# Minibinder mutants against an AbiEii/AbiGii family protein

The target was a nucleotidyl transferase of the AbiEii/AbiGii toxin family from Bacteroidota, possibly a single domain of the full protein.

Target sequence: MTRCFVLSDLFAGKMHALVFRNWKSRVKGRDWYDFEWYVRNGTELNFDHLQERIRQFDGLELNKEQFIEKLKERLAHTDINAVKRDVQRFVVNPEELEIWSNDYFLQVADMIRFK

Starting minibinder, 74 residues: ENYEGKIIEVQAKQEGNRYVIAVYIYDLDGNFLNEVADIFDKEEAEKVLKKFKPGSEIIADKEISDEIFYYFLE

This is the structural model for those sequences.
Amino acid sequence: MTRCFVLSDLFAGKMHALVFRNWKSRVKGRDWYDFEWYVRNGTELNFDHLQERIRQFDGLELNKEQFIEKLKERLAHTDINAVKRDVQRFVVNPEELEIWSNDYFLQVADMIRFK
Amino acid sequence: ENYEGKIIEVQAKQEGNRYVIAVYIYDLDGNFLNEVADIFDKEEAEKVLKKFKPGSEIIADKEISDEIFYYFLE
């Protein structure tokens, strides 16, 4: 049996993890690295898929504006240096991280396009 | 969590400068059990694909089961 994941669905899964992952002592910088890539790649976010994940795993019903608000709250208040330290284990070229700031990722969030 | 003894099918597709790698997991009767997928940069994708050869079905041993968790489920 052959199946194919659609990038817009994978983007939705990553956005769910980035916003709702609750690791008190650790941030997963890989989620931020992948988020940046999806946006720069021009991948549309499948919001229906994202909403299903939020309902299923978190018991919440959010619209797009409410989701973006939660995303921006997370991007603004996470220690960006902790994010950079965590992702360095995976990144071939650490110079890619030099532009990383909380404000940079708020700009990335403004560039999200929904499917 | 343990996929030891399950049938594993791997698919990979290049998307821009990244690769989507998906793993499909079935029981021995061929019933679909789970699918996991993520994007990988080229170097990481090469490591994953050395362990998981696309286009063939294999029966997972303990090492393959652990690698699925390492690369896809953490």

The site on the target combined an N-terminal loop bearing Arg3 and Phe5, a hydrophobic helical surface including Leu7, Leu10, Trp37 and Tyr38, and charged residues such as Lys14, Arg30 and Asp34. The binder faced it mainly with three strands. Binding was never measured, and all structures and outcomes below were computed predictions. Each mutant was compared with the baseline, the best design up to that point.

## 1. N17D+E35R+E44V

N17D+E35R+E44V against the baseline was a tie in predicted binding. Binder Asp17, in a loop, kept the hydrogen bond to target Trp37 and added a salt bridge to Arg40. Binder position 35 traded packing on target Phe5 for a hydrogen bond to the Cys4 backbone. E44V removed a salt bridge to target Arg30, while binder Asp38 gained one. The changes may have offset one another, and none was kept.

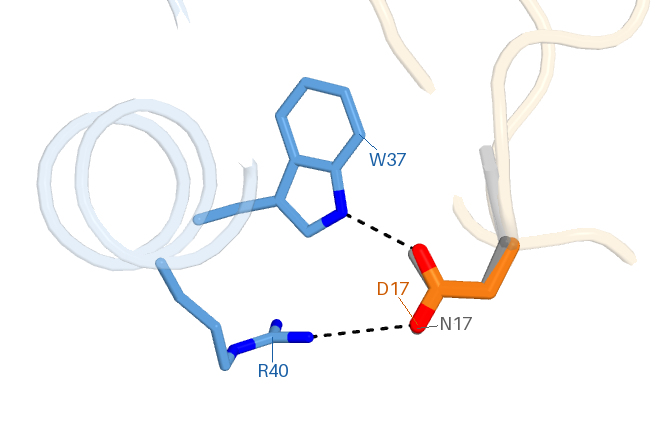
N17D beside target Trp37 and Arg40, with the old side chain gray, the new one orange and target residues blue. Throughout, dashed lines are the polar contacts of just the one model drawn; the text counts only contacts that most of the models share.

## 2. E35R+E43P

E35R+E43P was predicted to underperform the baseline and could not be placed reliably. Binder Glu35 had rested on target Phe5, while binder Glu43 only grazed target Val92. Since E35R had been tolerated in mutant 1, a proline disturbing the first helix was a plausible but unproven cause.

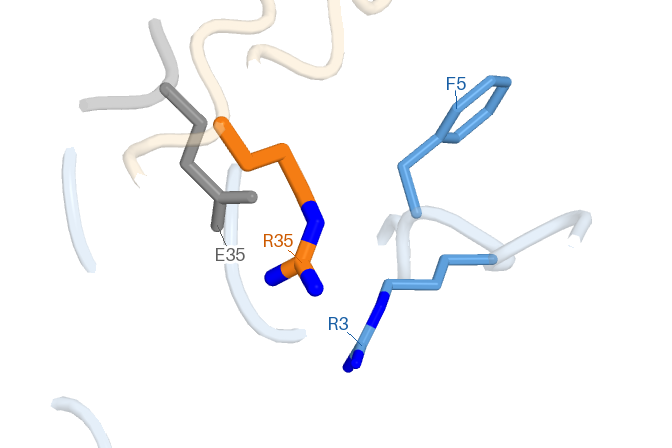
E35R with target Arg3 and Phe5.

## 3. I39V

For I39V, predicted affinity held steady. On the third strand, valine kept the backbone hydrogen bond to target Arg30 and the packing against Trp37 and Tyr38, but lost contact with Asp34. The smaller branched side chain apparently covered enough of the aromatic patch. The baseline retained isoleucine.

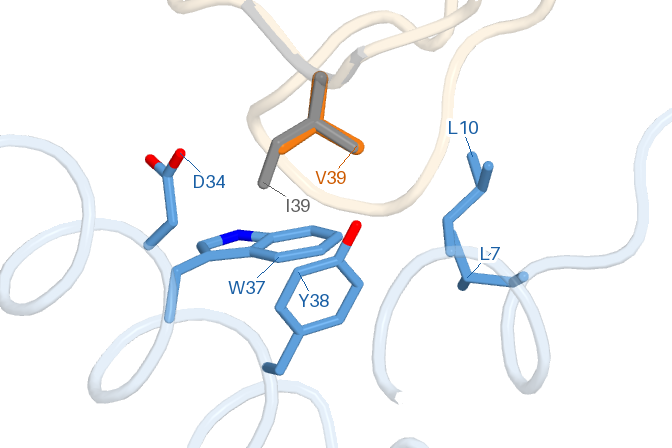
I39V with target Leu7, Leu10, Asp34, Trp37 and Tyr38.

## 4. E74Q

E74Q against the baseline gave a large predicted advantage to the mutant. The binder's terminal glutamate had only brushed target Trp23 and Lys28, whereas glutamine hydrogen-bonded to target Arg89. Elsewhere, binder Ile7 and Val20 gained packing on target Met1 and Leu7, and binder Arg18 exchanged a salt bridge with target Asp34 for a hydrogen bond to Tyr33. The benefit may have come from this wider adjustment, since removing an acid near basic residues offered no obvious gain. E74Q entered the baseline.

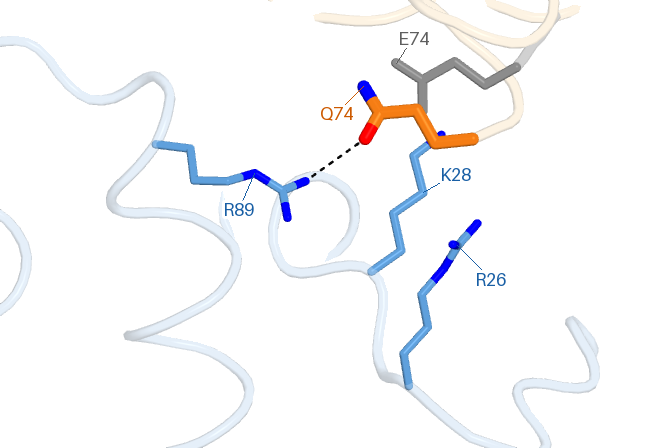
E74Q with target Arg26, Lys28 and Arg89.

## 5. I39V+L73I+Q74D

I39V+L73I+Q74D fell short of the baseline in the prediction. Binder Asp74 made a backbone hydrogen bond to target Lys28 in place of the Arg89 bond. Binder Val39 lost a backbone bond to target Asp34, and binder position 73 remained peripheral. With I39V neutral earlier, suspicion fell on the return of a terminal acid, although it was not tested alone.

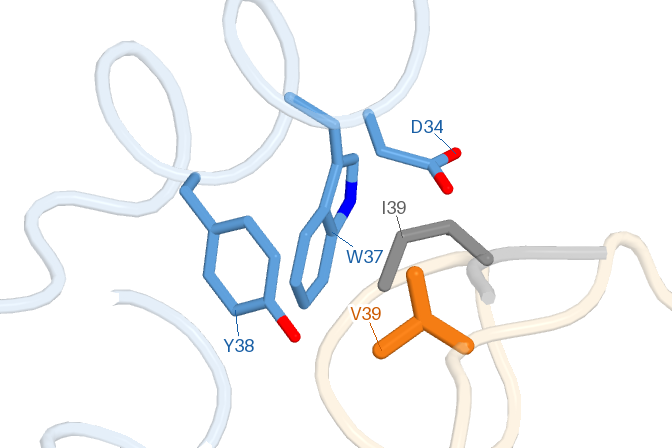
I39V with target Asp34, Trp37 and Tyr38.

## 6. K13W+F40Y

For K13W+F40Y, predicted affinity declined sharply, and no dependable complex emerged. Binder Lys13, on the first strand, had lain against target Phe5, and binder Phe40, on the third, against target Arg30. Both replacements added bulk at existing contacts, so either might have crowded the interface.

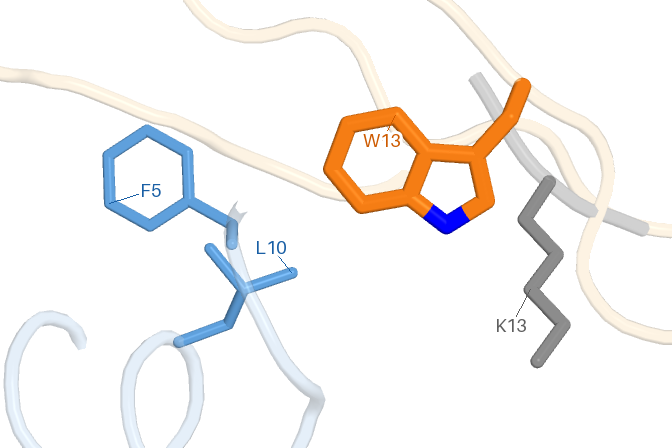
K13W with target Phe5 and Leu10.

## 7. R18Y+Y24E+I39F

R18Y+Y24E+I39F left a large predicted advantage with the baseline, and the mutant's placement was uncertain. Binder Arg18 had engaged target Tyr33, Trp37 and Glu96, the last through a salt bridge that tyrosine could not form. Y24E removed a ring lying on target Arg3, and I39F put a larger side chain against target Trp37 and Tyr38. Any of the three could have contributed.

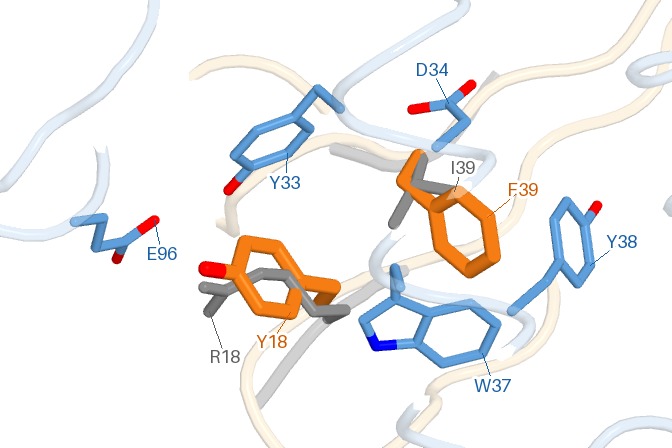
I39F and R18Y, overlaid on the earlier design's pose, with target Tyr33, Asp34, Trp37, Tyr38 and Glu96.

## 8. A22S+N34R+L73M

A22S+N34R+L73M was predicted to underperform the baseline badly, with no reliable binding geometry. Binder Ala22, on the second strand, had touched target Phe5 and Leu10, an unpromising setting for a hydroxyl. Binder Asn34 had hydrogen-bonded to target Arg53, which an arginine might repel. Binder Leu73 had made little contact, but the effects could not be separated.

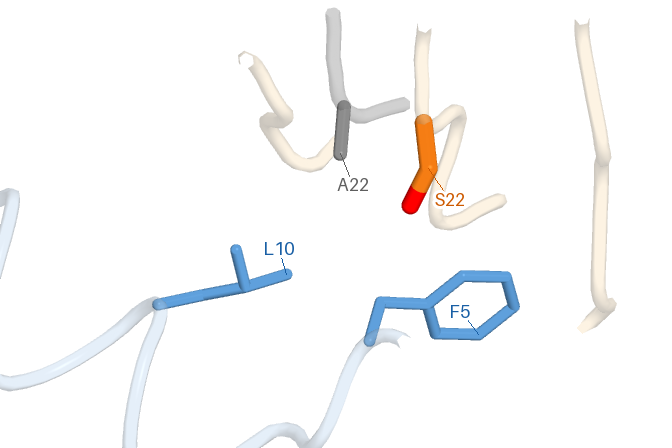
A22S with target Phe5 and Leu10.

## 9. E35Q+F40Q

For E35Q+F40Q, computed affinity dropped steeply, and the binder's position was unresolved. On the baseline's third strand, Glu35 hydrogen-bonded to target His49 and Phe40 lay against target Arg30. Neutralizing the acid may have weakened the first contact, and glutamine lacked the flat ring that suited the second.

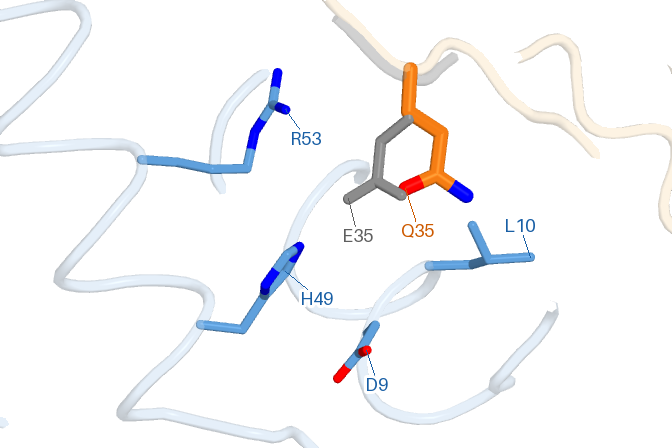
E35Q, overlaid on the earlier design's pose, with target Asp9, Leu10, His49 and Arg53.

## 10. D41T+I64D

D41T+I64D against the baseline gave the predicted advantage to the mutant. Binder Asp41, in a loop, had touched target Val92, whereas threonine made no lasting contact. Position 64, in the binder's second helix, had no steady target partner before or after. The contacts did not explain the gain. Both replacements were carried forward.

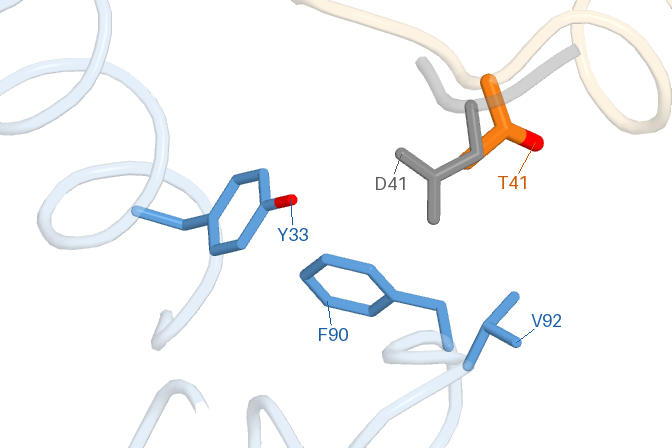
D41T with target Tyr33, Phe90 and Val92.

## 11. K13E+R18P

K13E+R18P ranked far below the baseline in predicted binding and gave no trustworthy complex. K13E reversed the charge of a side chain resting on target Phe5. R18P removed the side chain that reached target Tyr33, Trp37 and Glu96, and proline, lacking a backbone NH, may also have disrupted the second strand.

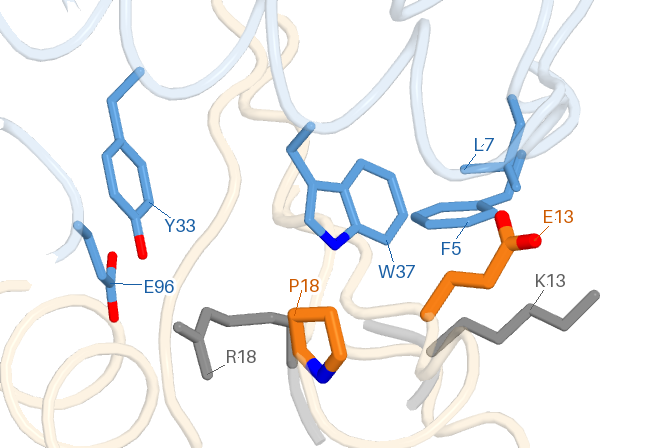
K13E and R18P, overlaid on the earlier design's pose, with target Phe5, Leu7, Tyr33, Trp37 and Glu96.

## 12. N17D+D38N+F69Y

For N17D+D38N+F69Y, predicted affinity improved. Binder Asp38, on the third strand, had formed salt bridges with target Lys14 and Arg30 but sat near the target acids Asp31 and Asp34. Asparagine hydrogen-bonded to that lysine and still leaned on the arginine, presumably without the repulsion. Binder positions 17 and 69 had no steady target contact in either form. All three replacements joined the baseline.

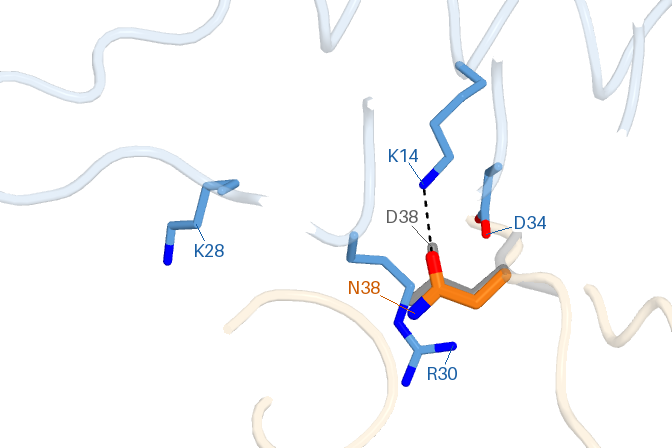
D38N with target Lys14, Lys28, Arg30 and Asp34.

## 13. N38D

With N38D, the predicted advantage went to the baseline. Aspartate made salt bridges to target Lys14, Lys28 and Arg30, yet again approached Asp31 and Asp34, and binder Leu73 lost its backbone bond to target Lys28. This single reversal showed that the amide was preferred, suggesting that the cost of a charge beside those acids outweighed the salt bridges.

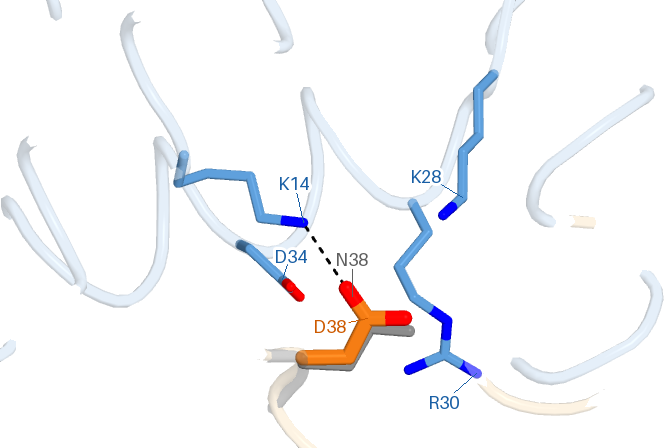
N38D with target Lys14, Lys28, Arg30 and Asp34.

## 14. V23L+N38D

V23L+N38D underperformed the baseline by a wide predicted margin. The binder shifted, leaving its Asp38 bridged only to target Lys14 and still near Asp34. Binder Val20 and Ala22 lost their packing on target Trp37 and Leu10, respectively. Binder position 23 had no steady target contact, so the drop beyond N38D alone may have reflected leucine altering the packing within the binder.

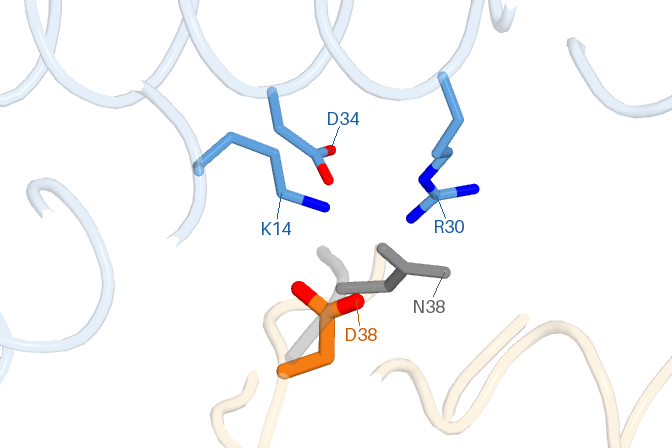
N38D with target Lys14, Arg30 and Asp34.

## 15. Y69F

For Y69F, modelled affinity was essentially unchanged. Neither ring on the binder's second helix made a lasting target contact, so the hydroxyl had probably contributed little to mutant 12. Tyrosine stayed in the baseline.

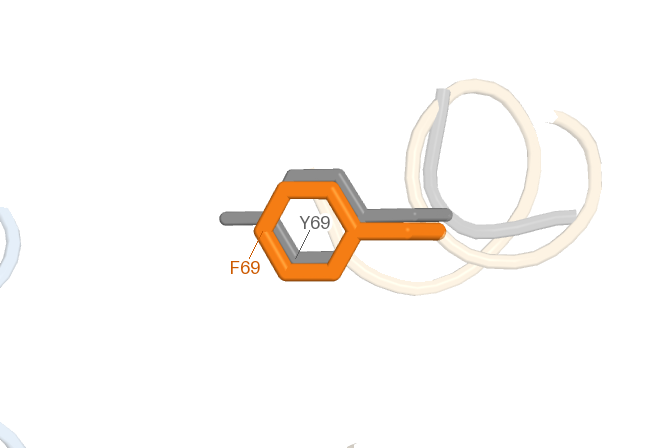
Y69F, with no target residue near enough to be drawn.

## 16. Q11N

Q11N against the baseline came out in the baseline's favor for predicted binding. Both first-strand amides rested on target Phe5, and binder Glu35 even gained contact with target Leu10. The shorter asparagine may have covered the ring less well, but the contacts gave no clear explanation.

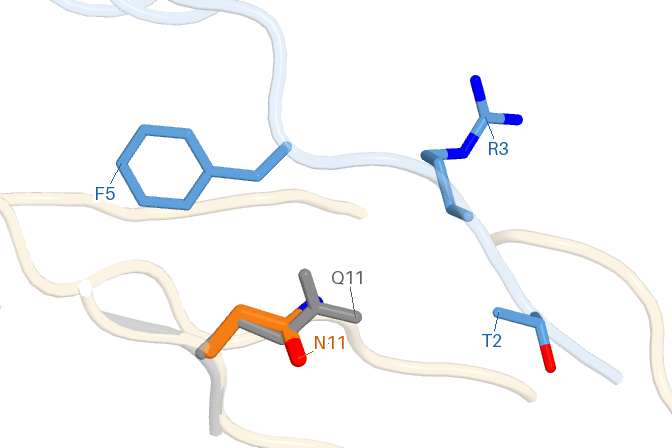
Q11N with target Thr2, Arg3 and Phe5.

## 17. E35R+E44W

E35R+E44W trailed the baseline greatly in predicted binding. E35R removed the hydrogen bond to target His49, and E44W swapped the salt bridge with target Arg30 for packing on Phe90 and a hydrogen bond to its backbone. The binder moved, and its Gln11, Val20 and Ala22 lost contact with target Phe5, Trp37 and Leu10, respectively. The new helix contacts apparently could not offset the losses along the strands.

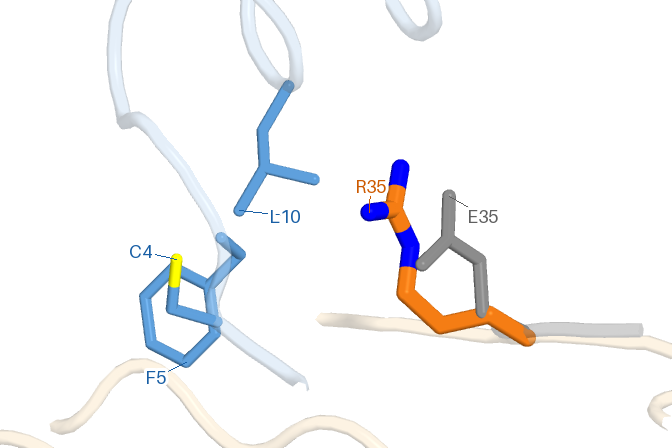
E35R, with the old binder overlaid on the new pose, beside target Cys4, Phe5 and Leu10.

## 18. K13Q+A22I+E35Q

For K13Q+A22I+E35Q, predicted affinity declined. Binder Gln13 and Ile22 still met target Phe5, but the isoleucine no longer packed against target Leu10, and binder Gln35 lacked the bond to target His49. The binder shifted, perhaps because isoleucine needed more room than alanine, though no replacement was isolated. The baseline stood.

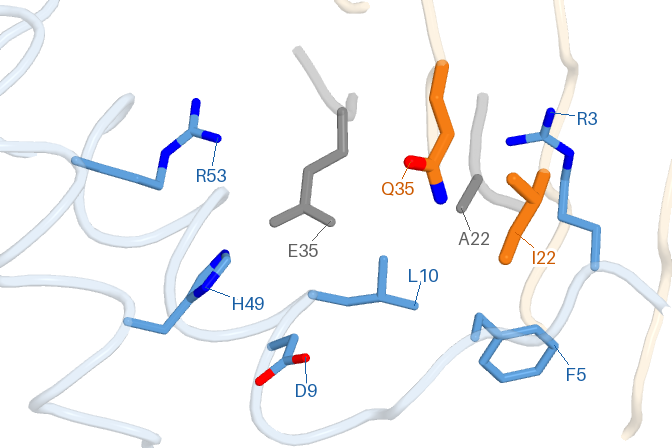
A22I and E35Q with target Arg3, Phe5, Asp9, Leu10, His49 and Arg53.

## Overall design and target preferences

The best design was mutant 12, which carried N17D+D38N+D41T+I64D+F69Y+E74Q relative to the start. Its predicted binding was far better than the start's, and its interface was modelled with confidence.

Final sequence: ENYEGKIIEVQAKQEGDRYVIAVYIYDLDGNFLNEVANIFTKEEAEKVLKKFKPGSEIIADKEDSDEIYYYFLQ

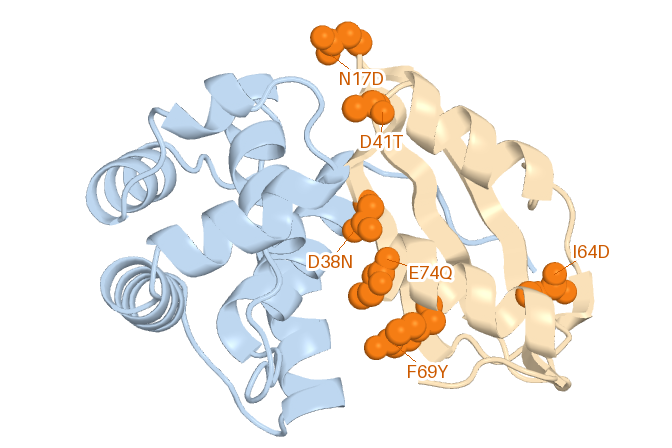
The whole final complex, with the target pale blue, the binder pale orange and side chains that differ from the start as orange spheres.

The predictions favored a sheet presenting compact hydrophobic residues to the target: binder Val20, Ala22 and Ala37 over target Phe5, Leu7, Leu10 and Trp37, and binder Ile39 against target Trp37 and Tyr38, where valine alone was also tolerated. Longer side chains surrounded these, with binder Gln11 and Lys13 on target Phe5 and binder Arg18 at target Tyr33 and Trp37. Aromatic rings met the target's arginines, with binder Tyr24, Tyr26 and Phe32 on target Arg3 and binder Phe40 on target Arg30. Binder Asn34, Glu35 and Glu44 supplied polar links to target Arg53, His49 and Arg30, respectively.

The clearest predicted preferences, each from a single replacement, were for asparagine over aspartate at binder position 38, glutamine over glutamate at 74, and glutamine over asparagine at 11. Evidence from combined replacements was less specific, but argued against extra bulk at 13, 22, 23 or 39, serine at 22, proline at 18 or 43, and replacing binder Phe40 or the Glu35 bonded to target His49. Overall, the predictions favored a closely seated sheet, with a neutral hydrogen-bonding side chain where the target's positive and negative charges lay side by side.